# Reshaping a minibinder for a phage tail assembly protein

The starting design is an 83-residue minibinder that lays its first and third helices against a mostly helical site on a phage tail assembly protein from Flavobacteriales.

Target sequence: MSYDLQALKAQHGNKLSELKFTTSEDQELTFVLKKPTRSVIEAIALLKSDSSKTSKASKIMLANCVVAGPMEELEDGEVYATVLEVVGKLFTKASFEVKKL

Starting design: SEESEEERQRKLARLLEMLFSILDILKSVVRRRRRRLGRRLTRREIERLAERLIGRFEDRVSEEQQEIADAFAAFMVDEVMNE

Structure prediction before any mutation:
């Protein structure tokens, strides 16, 4: 897959991640991802509190976070699940220490 | 800032309600256009309609909320394409 990284950075900022993976059918796919902001995470959480909107919440999160790649391949359940899992991990990778005071 | 978490949540809920209302409008406009034209609309035609509809409400969306609106716009196009 080819993409214009400088154009993506100009549009979405410098904090982009490349996801490459191979499906169970031996297809290699590449997506470019961005981290969701707090507001987006909060919007997704609010949508998920309504069970009729859980599927929509996931679609909206991917629409925000996937900034390049073969979008038509997301119709496949394996591809969708893989990309969704990686996006979810992007906002859980913070390092931290907790001290009880 | 003095904005409470409750006020922040109410603003977000209002934004999402507005965006889903826009989606309902887009579906209605696209259905009428398909009937008049006798063909399905292209993705680009739907994108233009979505942009115009959301554009009418841009002054009601803060910079912080704009990213949510953009993601929703893309979601709307996909929803209408699959209808």
């Amino acid at each position: 897959m080819s993409y214009d990284l400088q154009a993506l950075k100009a549009q979405h900022g410098n904090k982009l991640s490349e996801l490459k993976f191979t499906t169970s059918e031996d297809q290699e796919l590449t997506f470019v991802l961005k981290k969701p902001t707090r507001s987006v995470i909060e919007a997704i959480a609010l949508l998920k509190s309504d069970s009729s909107k859980t599927s929509k919440a996931s679609k909206i999160m991917l629409a925000n976070c996937v900034v390049a790649g073969p979008m038509e391949e997301l119709e496949d359940g394996e591809v969708y699940a893989t990309v969704l899992e990686v996006v979810g991990k992007l906002f859980t990778k913070a390092s931290f220490e907790v001290k009880k005071l | 800032s003095e904005e409470s978490e409750e006020e922040r949540q109410r603003k977000l809920a209002r934004l999402l309600e507005m965006l889903f209302s826009i989606l309902d409008i887009l579906k209605s406009v696209v259905r009428r256009r398909r009937r008049r034209l006798g063909r399905r609309l292209t993705r680009r035609e739907i994108e233009r309609l979505a942009e115009r509809l959301i554009g009418r409400f841009e002054d009601r969306v803060s910079e912080e909320q704009q990213e949510i609106a953009d993601a929703f716009a893309a979601f709307m196009v996909d929803e209408v394409m699959n209808e």

From helix 1, the binder's Leu12, Leu16 and Phe20 cover a patch around the target's Ala43, Leu46 and Leu47. From helix 3, Ile68, Ala71, Phe72 and Phe75 cover the target's Val40, Ile60, Ala63 and their neighbours. Around the rim, the binder's Glu5, Arg8, Glu67 and Glu79 form salt bridges with the target's Arg38, Glu42, Lys34 and Lys59, respectively.

All structures and binding effects here are model predictions, not experimental measurements. Each round makes substitutions in the working design, the best binder so far, and is compared with it.

## Round 1: Phe20Arg/Phe75Trp

Problem: What does Phe20Arg/Phe75Trp, in helices 1 and 3, do?

Solution: Predicted binding is far weaker, with no reliable docking arrangement. Phe20 had rested against the target's Leu47, Lys53 and Lys56, and Phe75 against its Lys56, Lys59 and Ile60. Arginine brings positive charge to a lysine-rich area, and tryptophan may be too bulky.

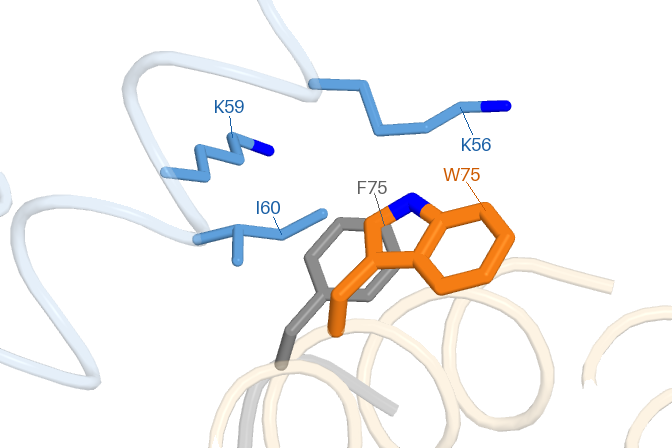
Phe75Trp beside the target's Lys56, Lys59 and Ile60, with the old side chain gray, the new one orange and target residues blue. Dashes in these pictures mark polar contacts in a single prediction; the text counts only contacts that most of the models share.

## Round 2: Glu64Ser/Ile68Asn/Phe75Asp

Problem: How does helix 3 respond to Glu64Ser/Ile68Asn/Phe75Asp?

Solution: The variant ranks far worse and cannot be placed with confidence. Glu64 had hydrogen-bonded to the target's Ser39, while Ile68 covered its Ser39, Val40 and Ala43. Making both Ile68 and Phe75 polar probably strips away too much hydrophobic surface.

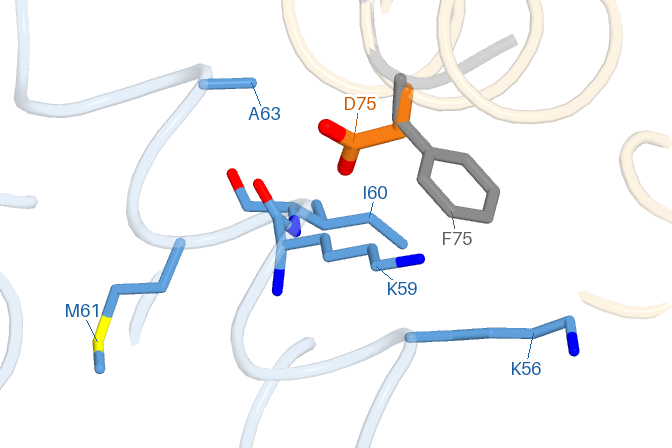
Phe75Asp, laid onto the earlier pose, near the target's Lys56, Lys59 and Ile60.

## Round 3: Glu47Arg/Arg60Leu/Val80Ala

Problem: What follows from Glu47Arg/Arg60Leu/Val80Ala, in the binder's helices 2 and 3?

Solution: This is a poorer predicted binder, and its placement is uncertain. None of the original residues touched the target consistently, so contacts cannot explain the loss; the binder's own fold may be affected.

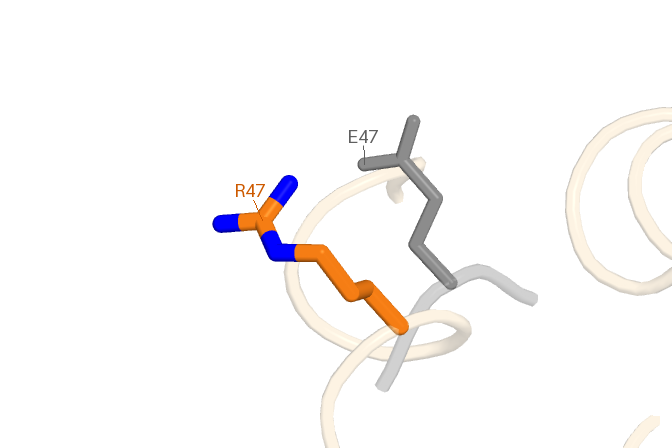
Glu47Arg, with no target residue near enough to draw.

## Round 4: Ala13Gln/Asn82Ala

Problem: How does Ala13Gln/Asn82Ala, in helix 1 and at the end of helix 3, fare?

Solution: Predicted binding is stronger, and this becomes the working design. Gln13 only grazes the target's Leu46, as alanine did, and position 82 still has no lasting contact. The interface offers no clear reason, though alanine generally suits a helix better than asparagine.

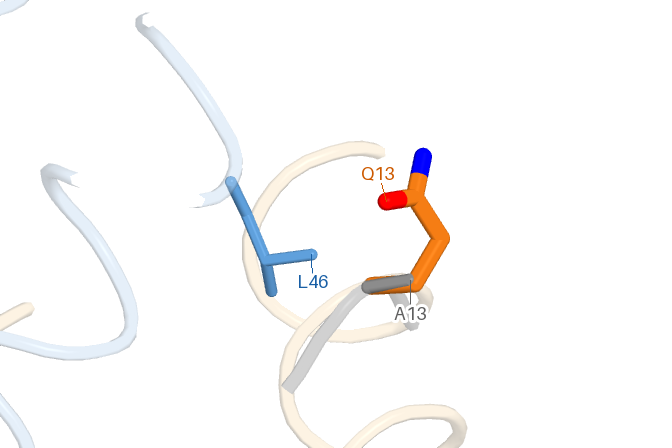
Ala13Gln next to the target's Leu46.

## Round 5: Glu5Pro/Ala74Asn

Problem: What is the effect of Glu5Pro/Ala74Asn, early in helix 1 and within helix 3?

Solution: It is expected to hurt badly. Pro5 loses the salt bridge to the target's Arg38, and the binder's Arg8 gives up its Ser39 hydrogen bond and some packing. New contacts from the binder's Leu12 and Glu67 apparently fail to compensate. Asn74, like alanine, just brushes the target's Ala63.

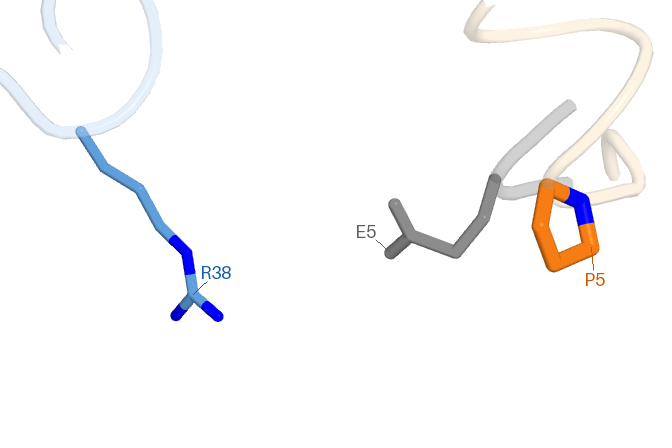
Glu5Pro near the target's Arg38.

## Round 6: Ala74Phe/Glu79Gln

Problem: What does Ala74Phe/Glu79Gln do in the latter part of helix 3?

Solution: The design is predicted to bind much more weakly, with no trustworthy pose. Glutamine lacks the charge that paired Glu79 with the target's Lys59, and phenylalanine may crowd the target's Ala63. Either could be responsible.

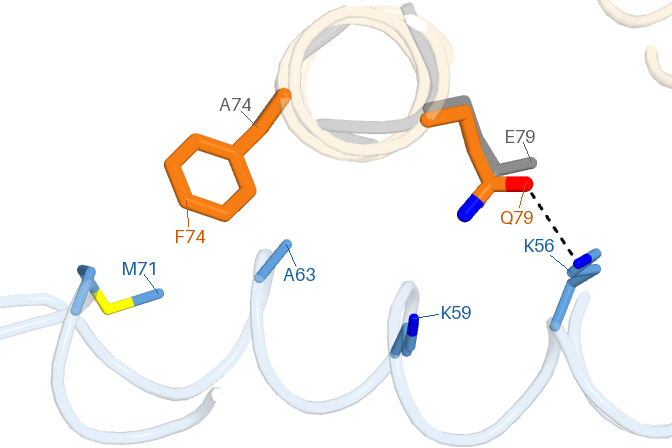
Ala74Phe and Glu79Gln near the target's Lys56, Lys59, Ala63 and Met71.

## Round 7: Glu67Ser/Ala74Val

Problem: How do the helix 3 substitutions Glu67Ser/Ala74Val compare with the working design?

Solution: The variant ranks worse. Ser67 hydrogen-bonds to the target's Thr37 and Ser39, but loses glutamate's salt bridge to Lys34 and its packing on Val40. Val74 now presses against the target's Ala63, while the binder's Arg8 loses contacts. The gains seem not to cover the losses.

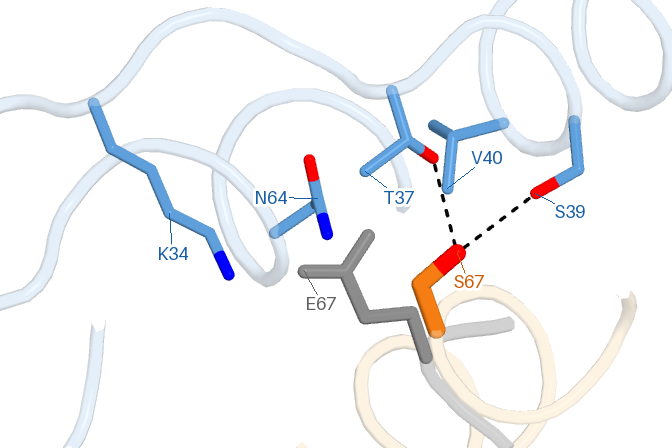
Glu67Ser among the target's Lys34, Thr37, Ser39, Val40 and Asn64.

## Round 8: Val30Ala/Ile68Val/Ala74Asn

Problem: What comes of Val30Ala/Ile68Val/Ala74Asn, across helices 1 and 3?

Solution: It is a much poorer predicted binder. The shorter Val68 no longer reaches the target's Val40, and the binder's Ala71 trades contact with Ala63 for Val40. The salt bridge from Glu67 to the target's Lys34 also goes, suggesting that helix 3 sits differently. Position 30 stays off the interface.

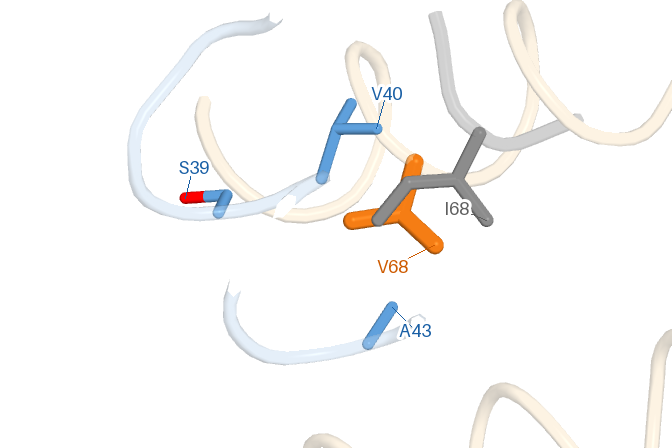
Ile68Val by the target's Ser39, Val40 and Ala43.

## Round 9: Phe20Met/Glu79Ala

Problem: What happens with Phe20Met/Glu79Ala, in helices 1 and 3?

Solution: Predicted binding drops sharply, and the docking is unreliable. Methionine is hydrophobic but lacks the flat ring that lay against the target's Leu47 and nearby lysines. Alanine cannot form the salt bridge to the target's Lys59, so both may contribute.

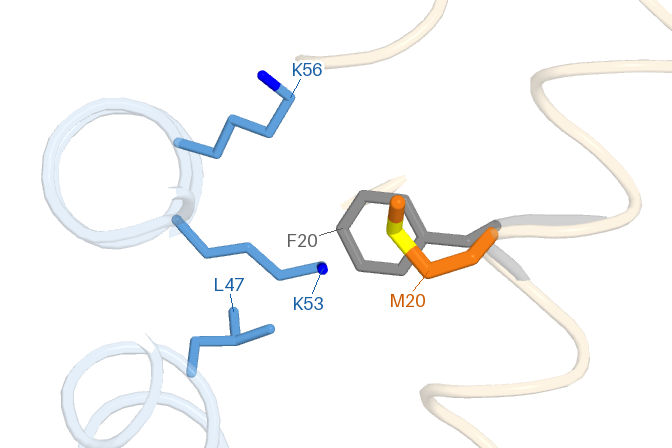
Phe20Met, overlaid on the earlier pose, with the target's Leu47, Lys53 and Lys56.

## Round 10: Glu5Pro/Ile68Val

Problem: How do Glu5Pro and Ile68Val behave together?

Solution: The pair is expected to hurt. Again position 5 loses the target's Arg38 and position 68 loses its Val40, and the binder's Glu64 drops its Ser39 hydrogen bond. The decline is smaller than in rounds 5 and 8, which both included Ala74Asn, hinting that asparagine carries its own cost.

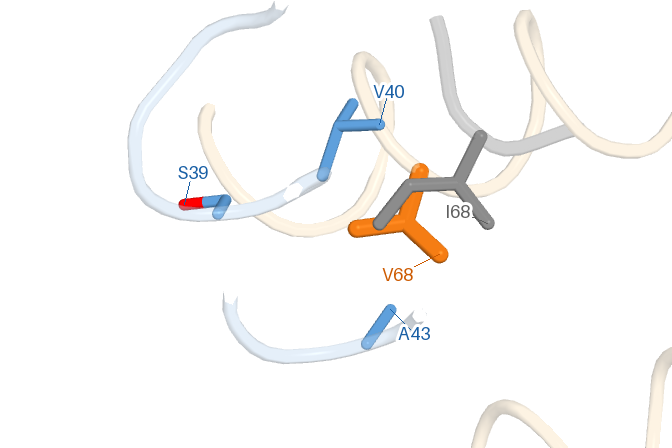
Ile68Val facing the target's Ser39, Val40 and Ala43.

## Round 11: Glu6Gly/Lys27Met

Problem: What does Glu6Gly/Lys27Met do in helix 1?

Solution: The variant is predicted to bind more tightly and takes over as the working design. Neither position holds a contact with the target before or after, so the gain has no evident source at the interface.

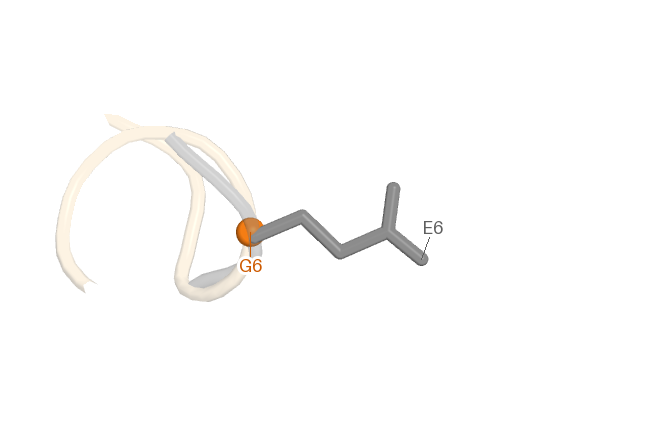
Glu6Gly, with no target residue close enough to show.

## Round 12: Phe72Gln/Phe75Leu

Problem: How does helix 3 take Phe72Gln/Phe75Leu?

Solution: It ranks far worse, with no dependable binding geometry. Both rings had packed against the target's Ile60. Polar glutamine and smaller leucine probably cover that hydrophobic side chain poorly.

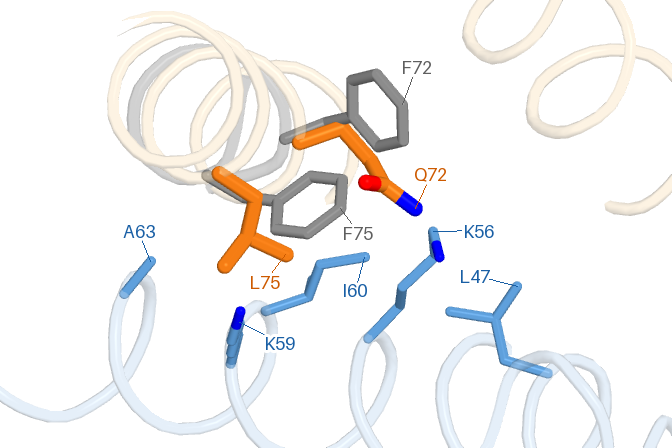
Phe72Gln and Phe75Leu, laid onto the earlier pose, near the target's Leu47, Lys56, Lys59 and Ile60.

## Round 13: Leu16Ile/Phe72Leu

Problem: What results from Leu16Ile/Phe72Leu, in helices 1 and 3?

Solution: Predicted binding is much weaker, and the pose is in doubt. Leu16 had fitted against the target's Ala43, Leu46 and Leu47, and Phe72 against its Ile60. Both replacements are hydrophobic, so shape seems to matter: isoleucine branches closer to the backbone, and leucine fills less space than a ring.

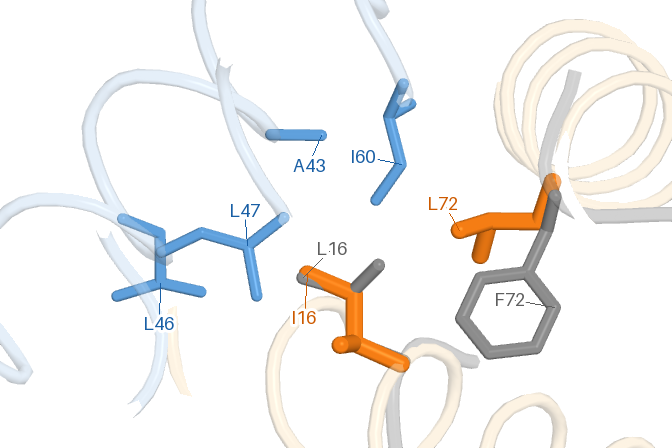
Leu16Ile and Phe72Leu with the target's Ala43, Leu46, Leu47 and Ile60.

## Round 14: Gln9Trp/Phe75Trp

Problem: How does the double tryptophan variant Gln9Trp/Phe75Trp fare?

Solution: It is a far poorer predicted binder that cannot be confidently docked. Gln9 had touched the target's Leu46. Phe75Trp also featured in round 1, which casts suspicion on the larger ring by the target's Lys56, Lys59 and Ile60, though it is never tested alone.

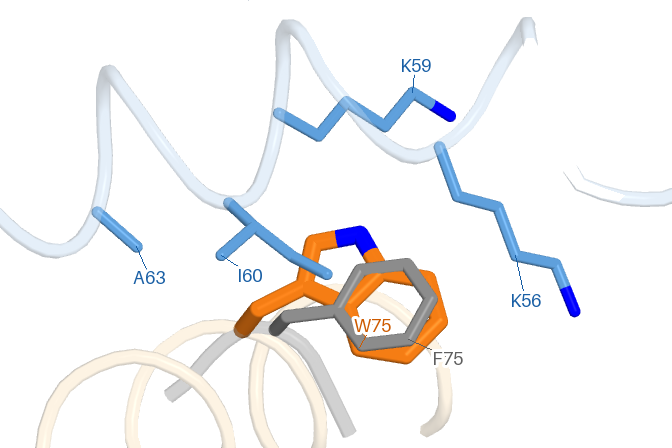
Phe75Trp near the target's Lys56, Lys59, Ile60 and Ala63.

## Round 15: Arg8Glu/Glu64Leu/Ala71Val

Problem: What is the effect of Arg8Glu/Glu64Leu/Ala71Val, in helices 1 and 3?

Solution: It is expected to hurt severely, and no convincing pose emerges. Reversing Arg8's charge would turn its attraction to the target's Glu42 into repulsion. Leucine's side chain cannot hydrogen-bond to the target's Ser39, and valine may not fit where Ala71 nestled against the target's Ala63 and Asn64.

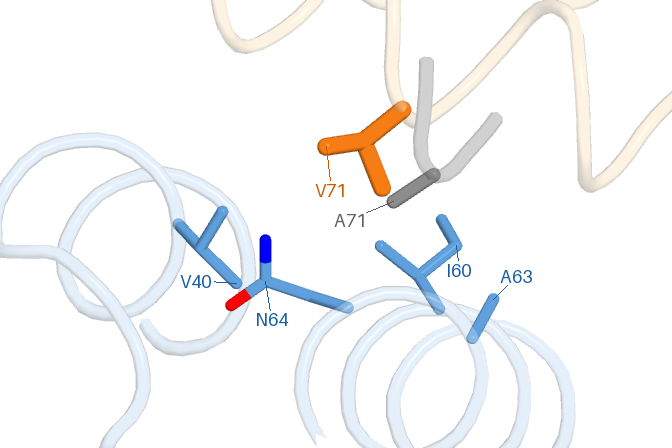
Ala71Val among the target's Val40, Ile60, Ala63 and Asn64.

## Round 16: Gln9Arg/Arg33Leu/Gln65Phe

Problem: What follows from Gln9Arg/Arg33Leu/Gln65Phe, in helices 1 and 3?

Solution: This is a better predicted binder and the new working design. Arg9 keeps the contact with the target's Leu46, Phe65 adds packing against its Ser39, and Leu33 stays off the interface. The binder's Glu64 loses its Ser39 hydrogen bond, and Arg8 its packing on the target's Arg38. The new ring may help, but its share is not isolated.

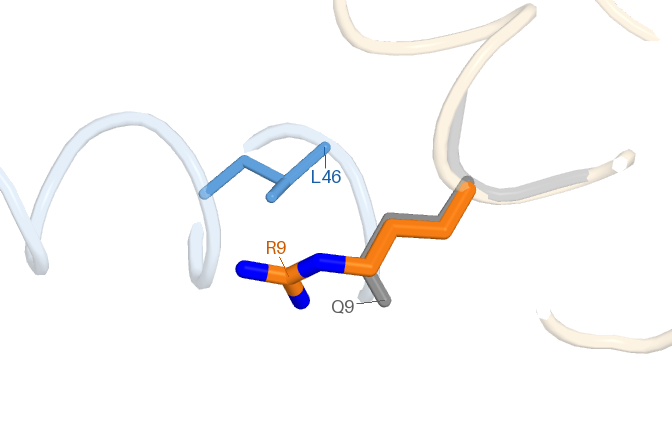
Gln9Arg alongside the target's Leu46.

## Round 17: Arg14Ala/Phe20Glu/Ala74Asn

Problem: How does Arg14Ala/Phe20Glu/Ala74Asn compare?

Solution: The design is predicted to bind far more weakly. Glu20 forms salt bridges with the target's Lys53 and Lys56 but gives up the ring's packing, including on Leu47. Exposed charge pairs may be a poor exchange for hydrophobic contact, although Ala74Asn clouds the comparison. Position 14 has no steady contact either way.

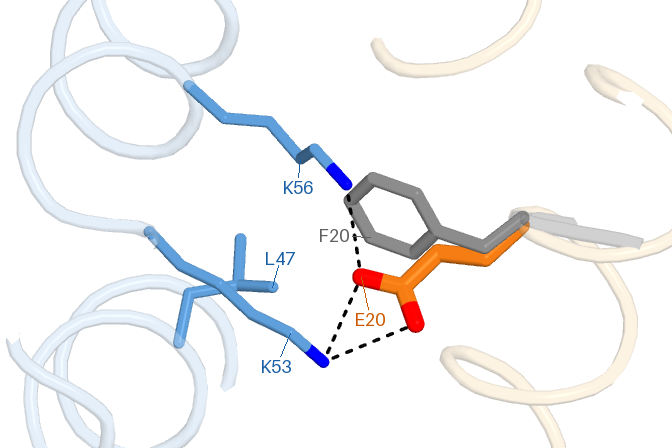
Phe20Glu with the target's Leu47, Lys53 and Lys56.

## Round 18: Gln66Lys/Asp78Met

Problem: What does Gln66Lys/Asp78Met do in helix 3?

Solution: The variant ranks worse. Lys66 stays clear of the target, but Met78 newly packs against its Lys59, Leu62 and Ala63, and the binder's Glu79 gains a salt bridge to Lys56. Meanwhile the binder's Arg8 and Phe65 lose the target's Ser39, and Ala71 loses its Ala63. Contact gained at one end may unseat the other.

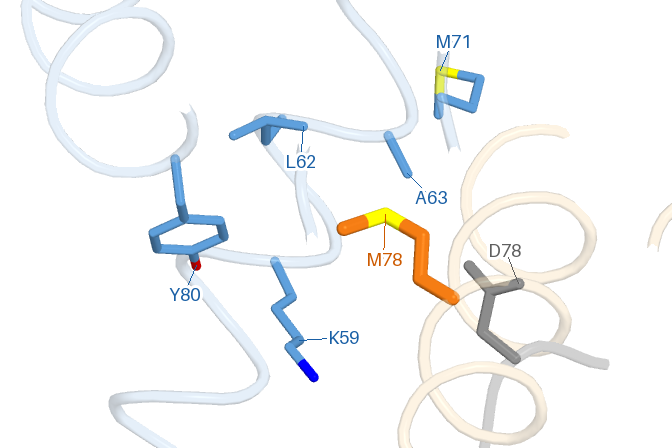
Asp78Met near the target's Lys59, Leu62, Ala63, Met71 and Tyr80.

## Round 19: Arg40Lys/Ala74Asn

Problem: What happens with Arg40Lys/Ala74Asn, in a binder loop and helix 3?

Solution: Predicted binding is weaker. Lys40 has no lasting target contact, Asn74 only skims the target's Ala63, and the binder's Glu64 even gains a backbone hydrogen bond to Ser39. Contacts do not explain the decline, but every variant with Asn74 ranks worse, perhaps because asparagine is a poor helix former.

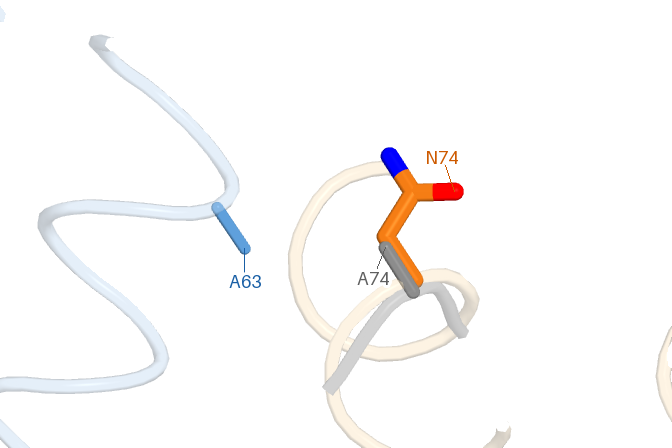
Ala74Asn beside the target's Ala63.

## The resulting design

The best design comes from round 16 and carries Glu6Gly/Gln9Arg/Ala13Gln/Lys27Met/Arg33Leu/Gln65Phe/Asn82Ala. It ranks far better than the start and has a confidently predicted interface, in which Gln13 now packs against the target's Leu46.

Final design: SEESEGERRRKLQRLLEMLFSILDILMSVVRRLRRRLGRRLTRREIERLAERLIGRFEDRVSEEFQEIADAFAAFMVDEVMAE

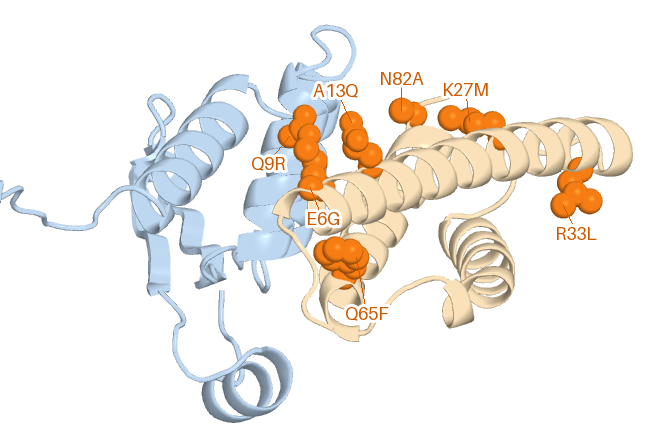
The final complex, with the target pale blue, the binder pale orange and side chains that differ from the start as orange spheres.

## What this target wants from a binder

The predictions favor a closely fitted hydrophobic centre. That means leucines at binder positions 12 and 16 over the target's Ala43 and Leu46, Phe20 against its Leu47 and adjacent lysines, Phe72 and Phe75 on its Ile60, and Ile68 reaching its Val40. Near the target's Ala63, they favor small alanines at binder positions 71 and 74.

At the rim, they favor complementary charges: binder glutamates at 5, 67 and 79 for the target's Arg38, Lys34 and Lys59, and Arg8 for its Glu42. Long side chains at binder positions 9 and 13 and a ring at 65 fit the edges.

Substitutions always came in groups, so these preferences are inferences. The modelled results argue against resizing the central hydrophobic residues or making them polar, removing the rim's salt bridges, and placing proline at position 5 or asparagine at 74. Every predicted gain comes from the periphery or beyond, with the central residues left intact.